Nanobody substitutions at a helical site on a SAM-dependent methyltransferase

This site on an Actinomycetes SAM-dependent methyltransferase asks a binder to cover alanine-rich helices and a tyrosine while accommodating charged side chains close by. The binder here is a 121-residue nanobody. Nothing has been assayed: all structures and effects on binding are model predictions.

Target sequence: MGHRGSGPGRPSLIRAANVLRQYDEGEVAAVWRRLCARLAPDGLLVEGTCDEIGRRHVWVALGPEGPRTVTFATRLGSLERPSDLAERLPKALIHRNVPGEPVHAFLRDFDRAWAAASPYASLGARQRWIATARALAGEWPLTDGERRWRQGELTVRWDALRPSGP

Starting nanobody: QVQLQESGGGLVQPGGSLRLSCAASGRIDRIYLMSWFRQAPGKEREFVAVASGSGGSTFYADSVQGRFTVSRDDAKNTVYLQMNSLKPEDTAVYYCAILARSSSGTFATYWGQGTQVTVSA

A model of the two together, with the target as the first chain:
């Protein structure tokens, strides 16, 4: 675990990549609470999953109070459809990609917006991704903008994607 | 049941200006992007400009940057293309396109039928 400290013993940044894979979904909240309790008051925990070659990442950003956002990131040009990123959903969300759950509805809309944005593919995957993000921003609470979208990232409020129940 | 109607095309001399309009109507829940594409004879359709509905962000093809301005009037579901400093290579059929959510909830891009712009001495 990396530290970006604001003082001894209380880091301003904790990164946990591919750490929660062996935990059950029901254990994730307790693990998150333990990690967040170590943070400085303005600190951030980034907990997520990437593929073996770094093309696809999905992560939750958490403050001391709990999860804030979910970010989907892809190397532009390698993506066939946005729901391919479901393979990298963190443990809190990976088993919730089923009908009736918000993350499933989000990924469905993501795929539909991506398909509708196919005319922009002739400009390259970056412009198609940006067009997709603009459509999604009309329906979902995105917290980022074009600067991050150009990098193949898209960030949504946690409350919009959180599991609907235990 | 989404319809787009372009207008404003015509014949103009090099260096001249034209303003295109496109009004969208029908069963539209929400319009996210309004765009212009063009197709010259014997060529593939190419992107020209896009305007976002969420604050007026715009993006232009390199070939028209600085000469063309896209804008939209959300109250009228209408997109405009102001074309200045026109060149013979701008000659094409110009198509309006919108990325929208229909009343049925489907995301799609809808196309107009096109308006001819001819730049000739």
């Amino acid at each position: 675990m990396g530290h970006r400290g604001s003082g001894p013993g209380r880091p301003s940044l904790i990164r946990a990549a591919n750490v929660l894979r062996q935990y059950d979904e029901g254990e994730v909240a307790a693990v998150w609470r333990r990690l967040c309790a170590r943070l400085a008051p303005d600190g951030l925990l980034v907990e997520g999953t990437c593929d073996e070659i770094g093309r696809r990442h999905v992560w939750v950003a958490l403050g001391p109070e709990g999860p804030r956002t979910v970010t989907f990131a892809t190397r532009l040009g390698s993506l066939e459809r946005p729901s391919d990123l479901a393979e990298r959903l963190p443990k809190a969300l990976i088993h919730r990609n089923v009908p009736g759950e918000p993350v499933h509805a989000f990924l469905r809309d993501f795929d539909r917006a991506w398909a509708a944005a196919s005319p922009y593919a002739s400009l390259g995957a970056r412009q198609r991704w940006i067009a997709t993000a603009r459509a999604l921003a009309g329906e979902w609470p995105l917290t980022d903008g074009e600067r991050r979208w150009r990098q193949g990232e898209l960030t949504v409020r946690w409350d919009a994607l959180r599991p609907s129940g235990p | 049941q989404v319809q787009l109607q372009e207008s404003g095309g015509g014949l103009v001399q090099p260096g001249g200006s034209l303003r295109l309009s496109c009004a969208a109507s029908g069963r539209i829940d929400r319009i996210y992007l309004m765009s212009w594409f063009r197709q010259a004879p014997g060529k593939e359709r190419e992107f020209v400009a896009v305007a976002s509905g969420s604050g007026g962000s715009t993006f232009y093809a390199d070939s028209v940057q600085g000469r063309f301005t896209v804008s939209r009037d959300d109250a009228k579901n209408t997109v405009y293309l102001q074309m200045n400093s026109l060149k013979p290579e701008d000659t094409a059929v110009y198509y309006c396109a919108i990325l929208a959510r229909s009343s049925s909830g489907t995301f799609a891009t809808y196309w107009g039928q096109g308006t001819q712009v001819t730049v000739s001495a």

Numbering runs sequentially along each chain, not by an antibody scheme. At the start, binder Leu33, Ser35, Phe37, Phe47 and Val50 surround target Tyr120. In the binder's CDR3 loop, Leu99 and Phe107 cover target alanines, while binder Arg30, Tyr32 and Arg101 meet target Glu139. Each candidate is compared with the parent sequence, the best design so far.

Predicted binding strength for the R30N/L33D candidate is far lower than for the parent sequence. In CDR1, Asn30 gives up arginine's salt bridge to target Glu139 and hydrogen bond to the target Gly138 backbone. Binder Asp33 trades leucine's packing for a hydrogen bond to target Tyr120 and a salt bridge to target Arg134, which may not repay the cost of burying a charge.

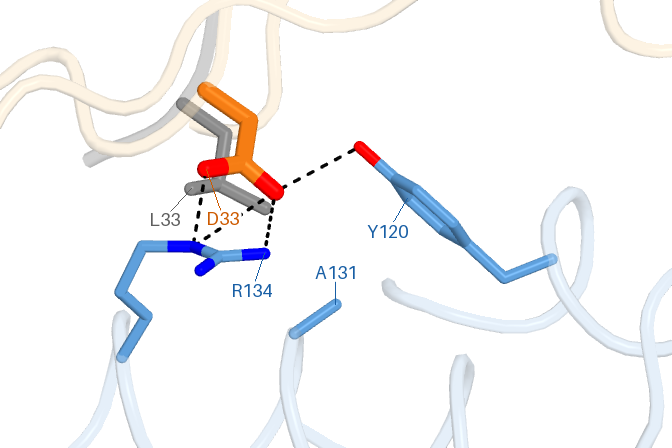
L33D beside target Tyr120, Ala131 and Arg134, with the old side chain gray, the new one orange and target residues blue. Throughout, dashed lines are the polar contacts of just the one model drawn; the text counts only contacts that most of the models share.

Following L99K and A108P, the modelled complex shows severely impaired binding. Binder Leu99 originally rests on target Ala116 and Ala117, and binder Ala108 grazes the former. The candidate has no reliable pose, so a charge against methyl groups and a proline-constrained loop are only possible causes.

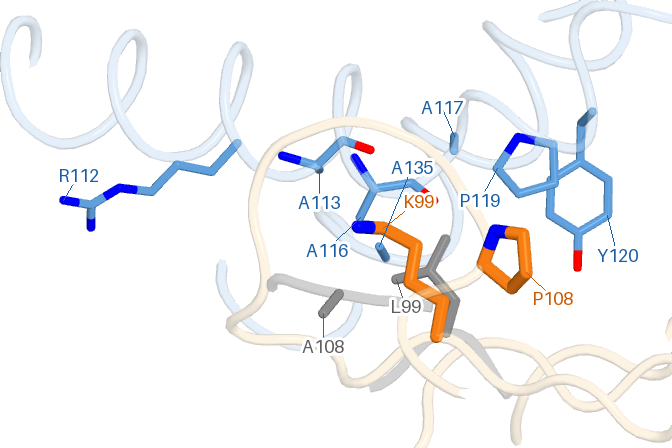
L99K and A108P laid onto the parent's pose, near target Ala116 and Ala117.

The Y32W/F107Y candidate is predicted to bind much more weakly than the parent sequence. Binder Trp32 hydrogen-bonds to the target Ala135 backbone, where tyrosine bonded to target Glu139. Binder Tyr107 keeps most of phenylalanine's packing but loses target Asp109, and its hydroxyl may be awkward among alanines.

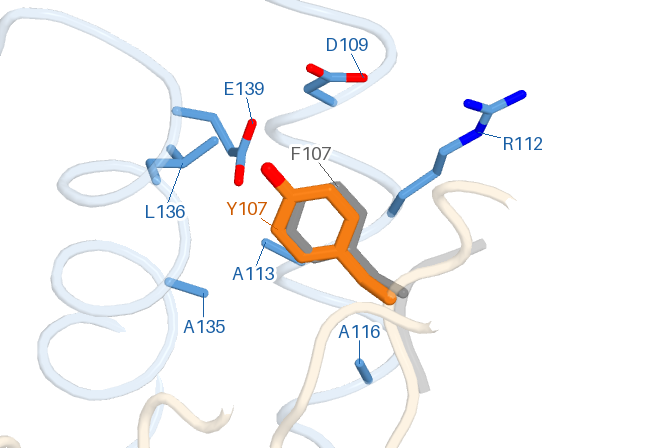
F107Y among target Asp109, Arg112, Ala113 and Ala135.

Y32V with V50A greatly weakens computed binding. In the parent, binder Tyr32 lies on target Ala135, Gly138 and Glu139, and binder Val50 on target Tyr120. Smaller side chains could leave gaps, but the candidate cannot be placed with confidence.

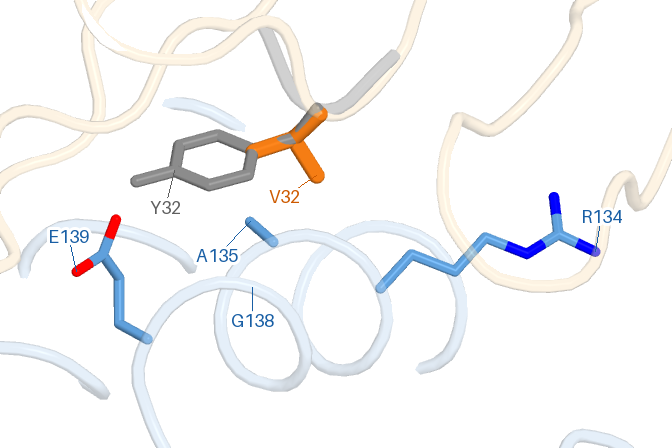
Y32V laid onto the parent's pose, near target Ala135, Gly138 and Glu139.

Grafting L99H and A108Q onto the parent sequence loosens its predicted grip. The nanobody adopts a different pose: His99 leaves leucine's alanine patch for target Pro102 and Ala160, and binder Gln108 brushes target Arg162. The shift suggests that this more polar pair suits the original site poorly.

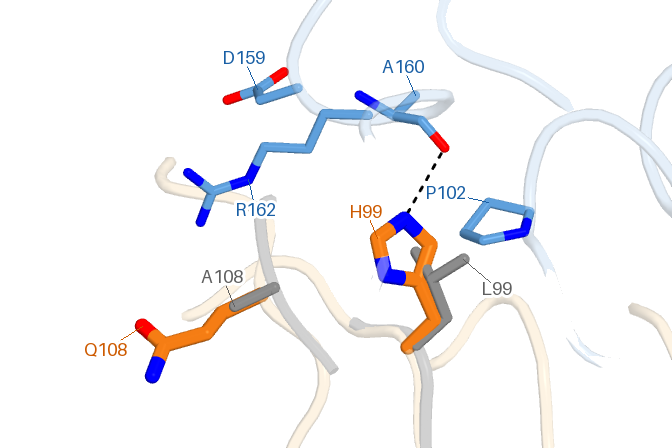
L99H and A108Q near target Pro102, Ala160 and Arg162, with the old binder laid onto the new pose.

Computed affinity for the Y32S/L99I candidate falls far below that of the parent sequence. Binder Ser32 retains only target Ala135 among tyrosine's partners, while binder Ile99 still covers target Ala116 and Ala117. Either the lost ring or isoleucine's branching near the backbone could be responsible.

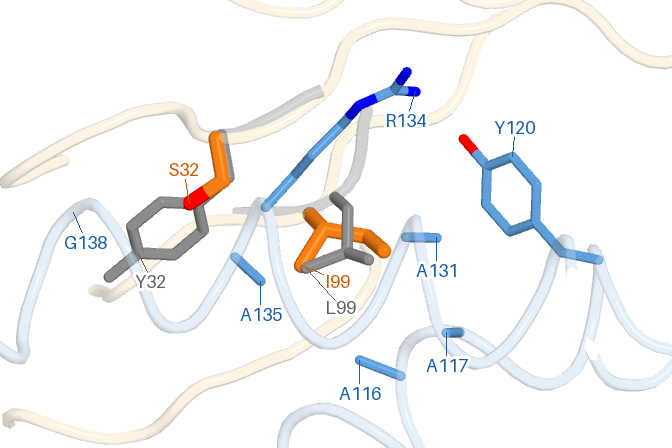
L99I and Y32S with target Ala116, Ala117 and Ala135.

After D29F and T106I, the complex shows impaired binding in the model. Neither original residue holds a steady target contact. Binder Phe29 only skims target Glu139, and binder Ile106 finds no lasting partner, so the contacts do not explain the decline.

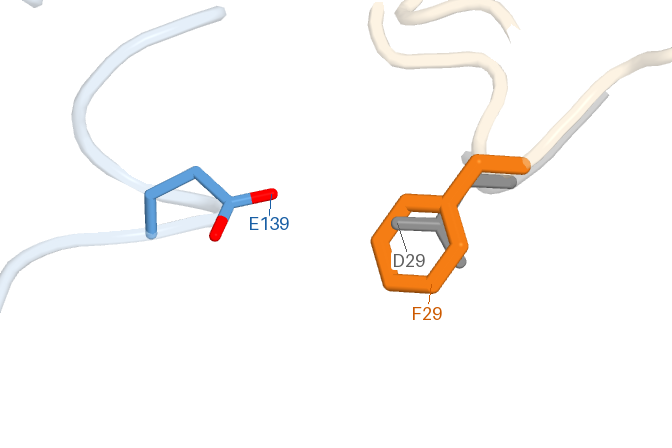
D29F near target Glu139.

Against the parent sequence, the F59T/G105D candidate is expected to bind more tightly, and both substitutions are carried forward. Binder Thr59 largely gives up phenylalanine's contact with target Gln127, and binder Asp105 has no steady partner where glycine grazed target Arg112. The benefit may be indirect: binder Ser52 and Ser57 gain hydrogen bonds to target Arg134, and binder Phe107 reaches target Leu136.

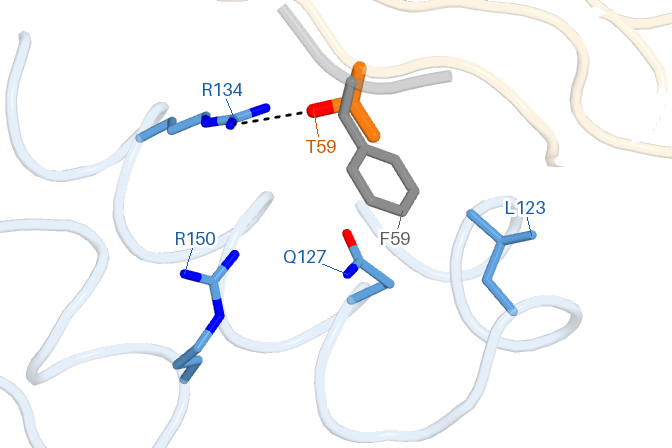
F59T beside target Leu123, Gln127 and Arg134.

R30W with L99Y sharply weakens predicted binding, and no dependable pose emerges. The parent's Arg30 hydrogen-bonds to the target Gly138 backbone, and its Leu99 fits against target Ala116, Ala117 and Ala135. Bulky rings may disturb either arrangement.

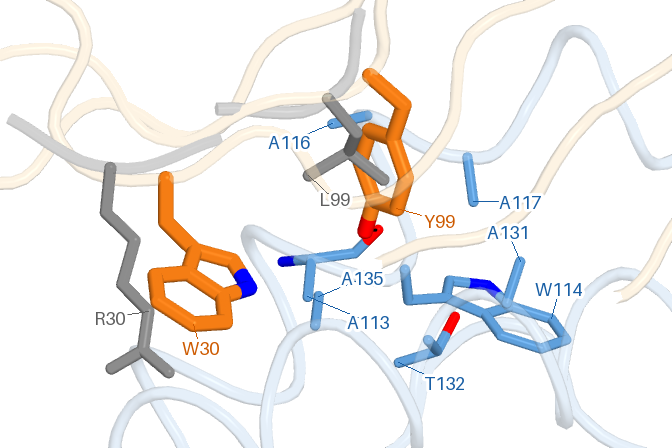
L99Y and R30W, with target Ala116, Ala117 and Ala135 drawn.

Putting L33M and F107M into the parent sequence loosens its modelled hold. Binder Met33 keeps leucine's partners, but Met107 retains only target Ala113 from phenylalanine's broad footprint. That points to the value of a flat ring, though neither substitution is tested alone.

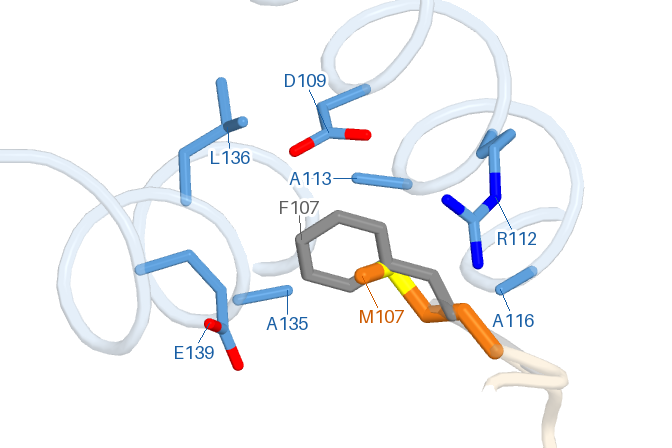
F107M among target Arg112, Ala113, Ala135 and Leu136.

Predicted binding strength for the T59F/T106I candidate is higher than for the parent sequence, which it replaces. The restored binder Phe59 lies against target Leu123 and Gln127. Binder Ile106 rests on target Glu139, whereas threonine only brushed target Asp109 and Arg112. Added packing is a plausible cause, but T106I earlier fared worse alongside D29F, so it cannot take the credit alone.

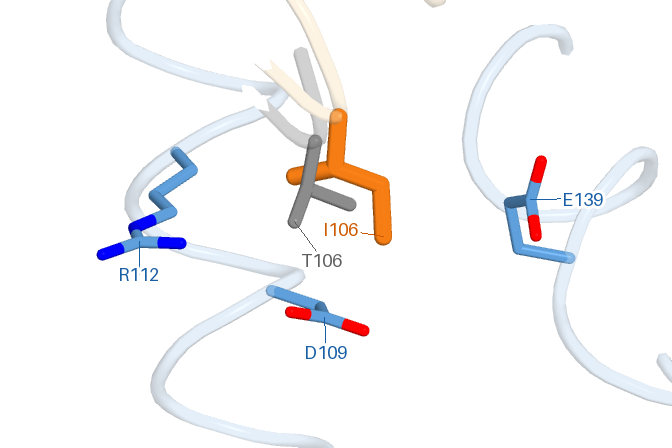
T106I near target Asp109, Arg112 and Glu139.

Following L99N and F107E, computed binding is badly impaired and the pose becomes uncertain. The parent's Leu99 and Phe107 both cover target alanines. An amide and a carboxylate would probably shed water there without finding adequate polar partners.

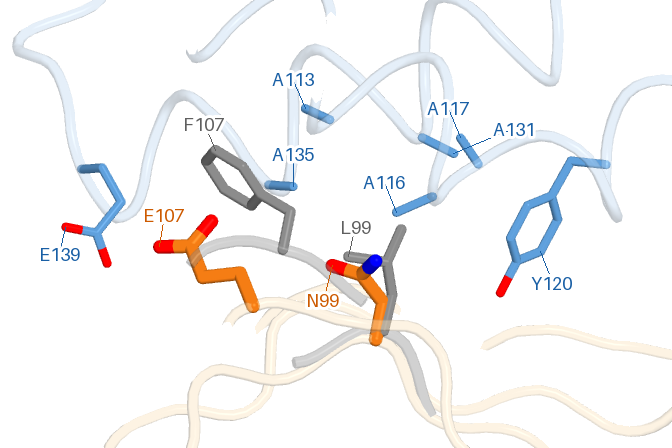
F107E and L99N laid onto the parent's pose, near target Ala113, Ala116 and Ala117.

The R30I/F107W candidate is predicted to bind far more weakly than the parent sequence. Binder Ile30 cannot make arginine's bonds to target Gly138 and Glu139. Binder Trp107, although larger than phenylalanine, loses target Ala135 and Leu136, suggesting a poorer fit. A new salt bridge from binder Asp105 to target Arg112 apparently fails to compensate.

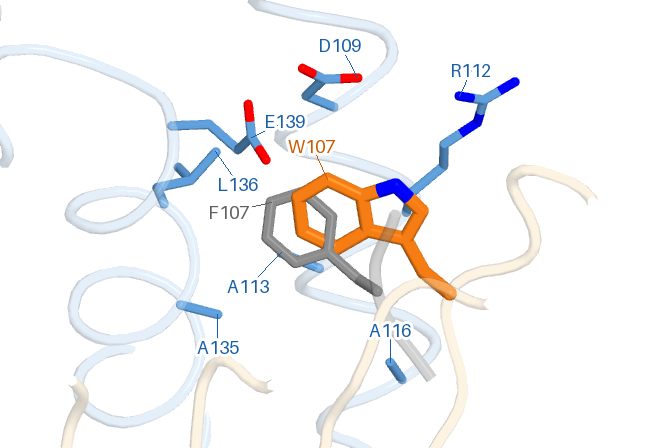
F107W with target Arg112, Ala135, Leu136 and Glu139.

S35I with S52G greatly weakens modelled binding. Binder Ile35 still touches target Tyr120 but lacks serine's hydrogen bond, and binder Phe47 and Val50 lose that ring, perhaps through crowding. Binder Gly52 also gives up most of serine's contact with target Arg134.

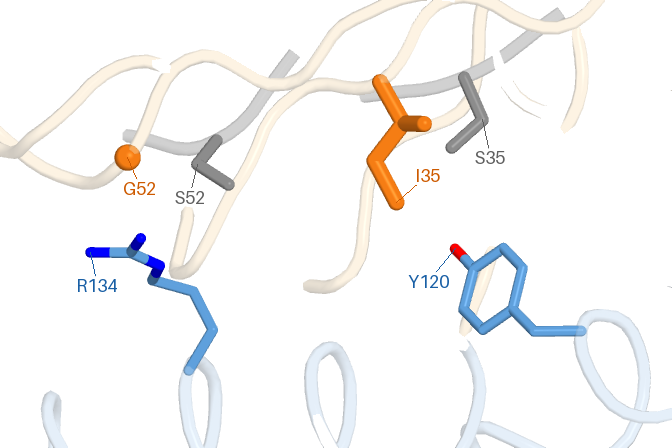
S35I and S52G beside target Tyr120 and Arg134.

Grafting L33V and L99Y onto the parent sequence loosens its predicted grip severely. Binder Val33 keeps leucine's partners, and Tyr99 adds target Ala113, Ala131 and Ala135, hydrogen-bonding to the backbone of the first. Yet binder Phe47 and Val50 come away from target Tyr120, so the larger ring may prop the surfaces apart.

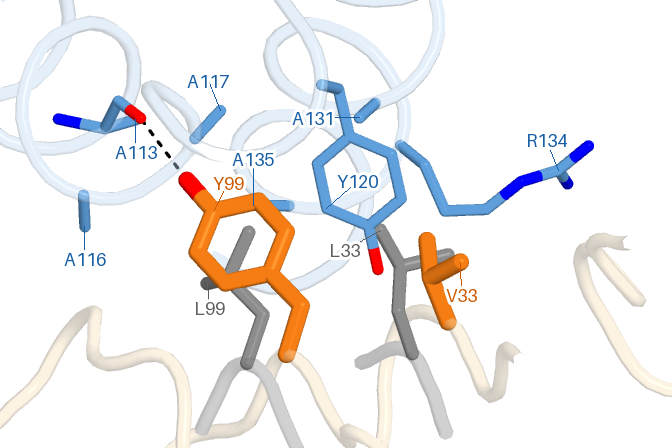
L99Y and L33V among target Ala113, Tyr120, Ala131 and Ala135.

Computed affinity for the S52K/S57V candidate seems level with the parent sequence, which is retained. Binder Lys52 exchanges serine's packing on target Arg134 for a salt bridge to target Glu146, while binder position 57 remains marginal. An ion pair competing with water may add little.

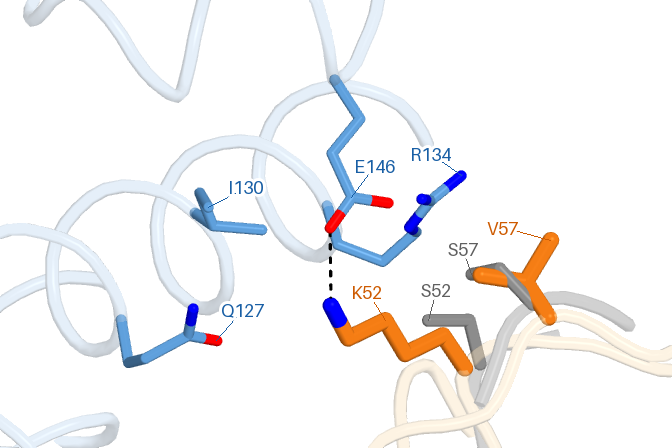
S52K and S57V near target Arg134 and Glu146.

With Y32F and L33D, the modelled complex shows impaired binding. Binder Phe32 preserves tyrosine's packing but not its hydrogen bond to target Glu139. Binder Asp33 again replaces leucine's packing with polar bonds to target Tyr120 and Arg134, while binder Ser35 and Phe37 lose that tyrosine, suggesting that the charge unsettles its surroundings.

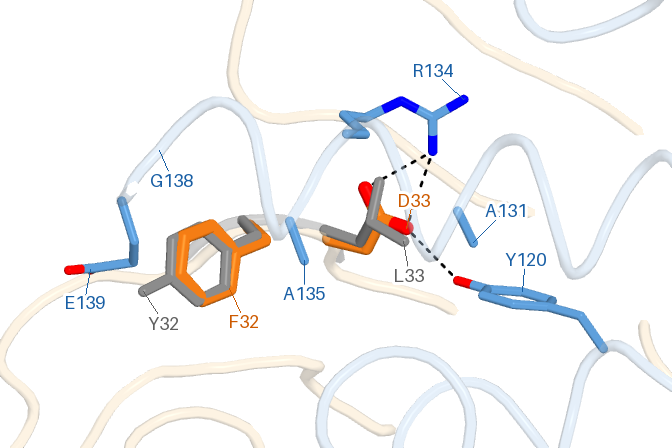
Y32F and L33D with target Tyr120, Arg134 and Glu139.

The Y32S/F59V candidate and the parent sequence are predicted to bind about equally, and the parent stays. Binder Ser32 keeps only target Ala135 and binder Val59 scarcely reaches target Gln127, while binder Arg30 gains packing on target Gly138. Both rings therefore seem dispensable here. This casts suspicion on L99I in the earlier Y32S pairing, although the parents differ.

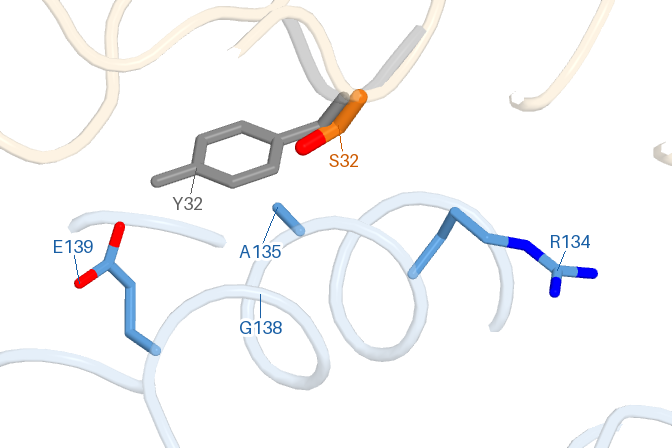
Y32S beside target Ala135, Gly138 and Glu139.

The best design overall carries G105D and T106I, with binder position 59 back at phenylalanine. It has a confidently modelled interface and is predicted to bind better than the start.

Final nanobody: QVQLQESGGGLVQPGGSLRLSCAASGRIDRIYLMSWFRQAPGKEREFVAVASGSGGSTFYADSVQGRFTVSRDDAKNTVYLQMNSLKPEDTAVYYCAILARSSSDIFATYWGQGTQVTVSA

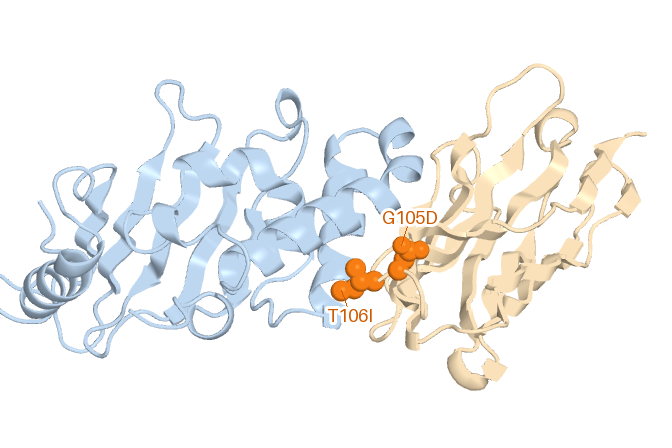
The whole final complex, target pale blue and binder pale orange, with binder Asp105 and Ile106 as orange spheres.

The predictions favor closely fitted nonpolar side chains over the target's alanines, namely leucine at binder position 99 and phenylalanine at 107. Around target Tyr120, they favor binder Leu33 and a small hydrogen-bonding Ser35, with packing from binder Phe37, Phe47 and Val50 preserved. Near target Gly138 and Glu139, they favor the positive, hydrogen-bonding binder Arg30. Because the substitutions come in pairs, each preference is an inference.

Binder positions 32, 52, 57 and 59 tolerate some changes, and Asp105 with Ile106 is the favored pairing in CDR3. The predictions argue against charge, added polarity or extra bulk at binder positions 99 and 107, aspartate at 33, and new contacts gained at the expense of packing around target Tyr120.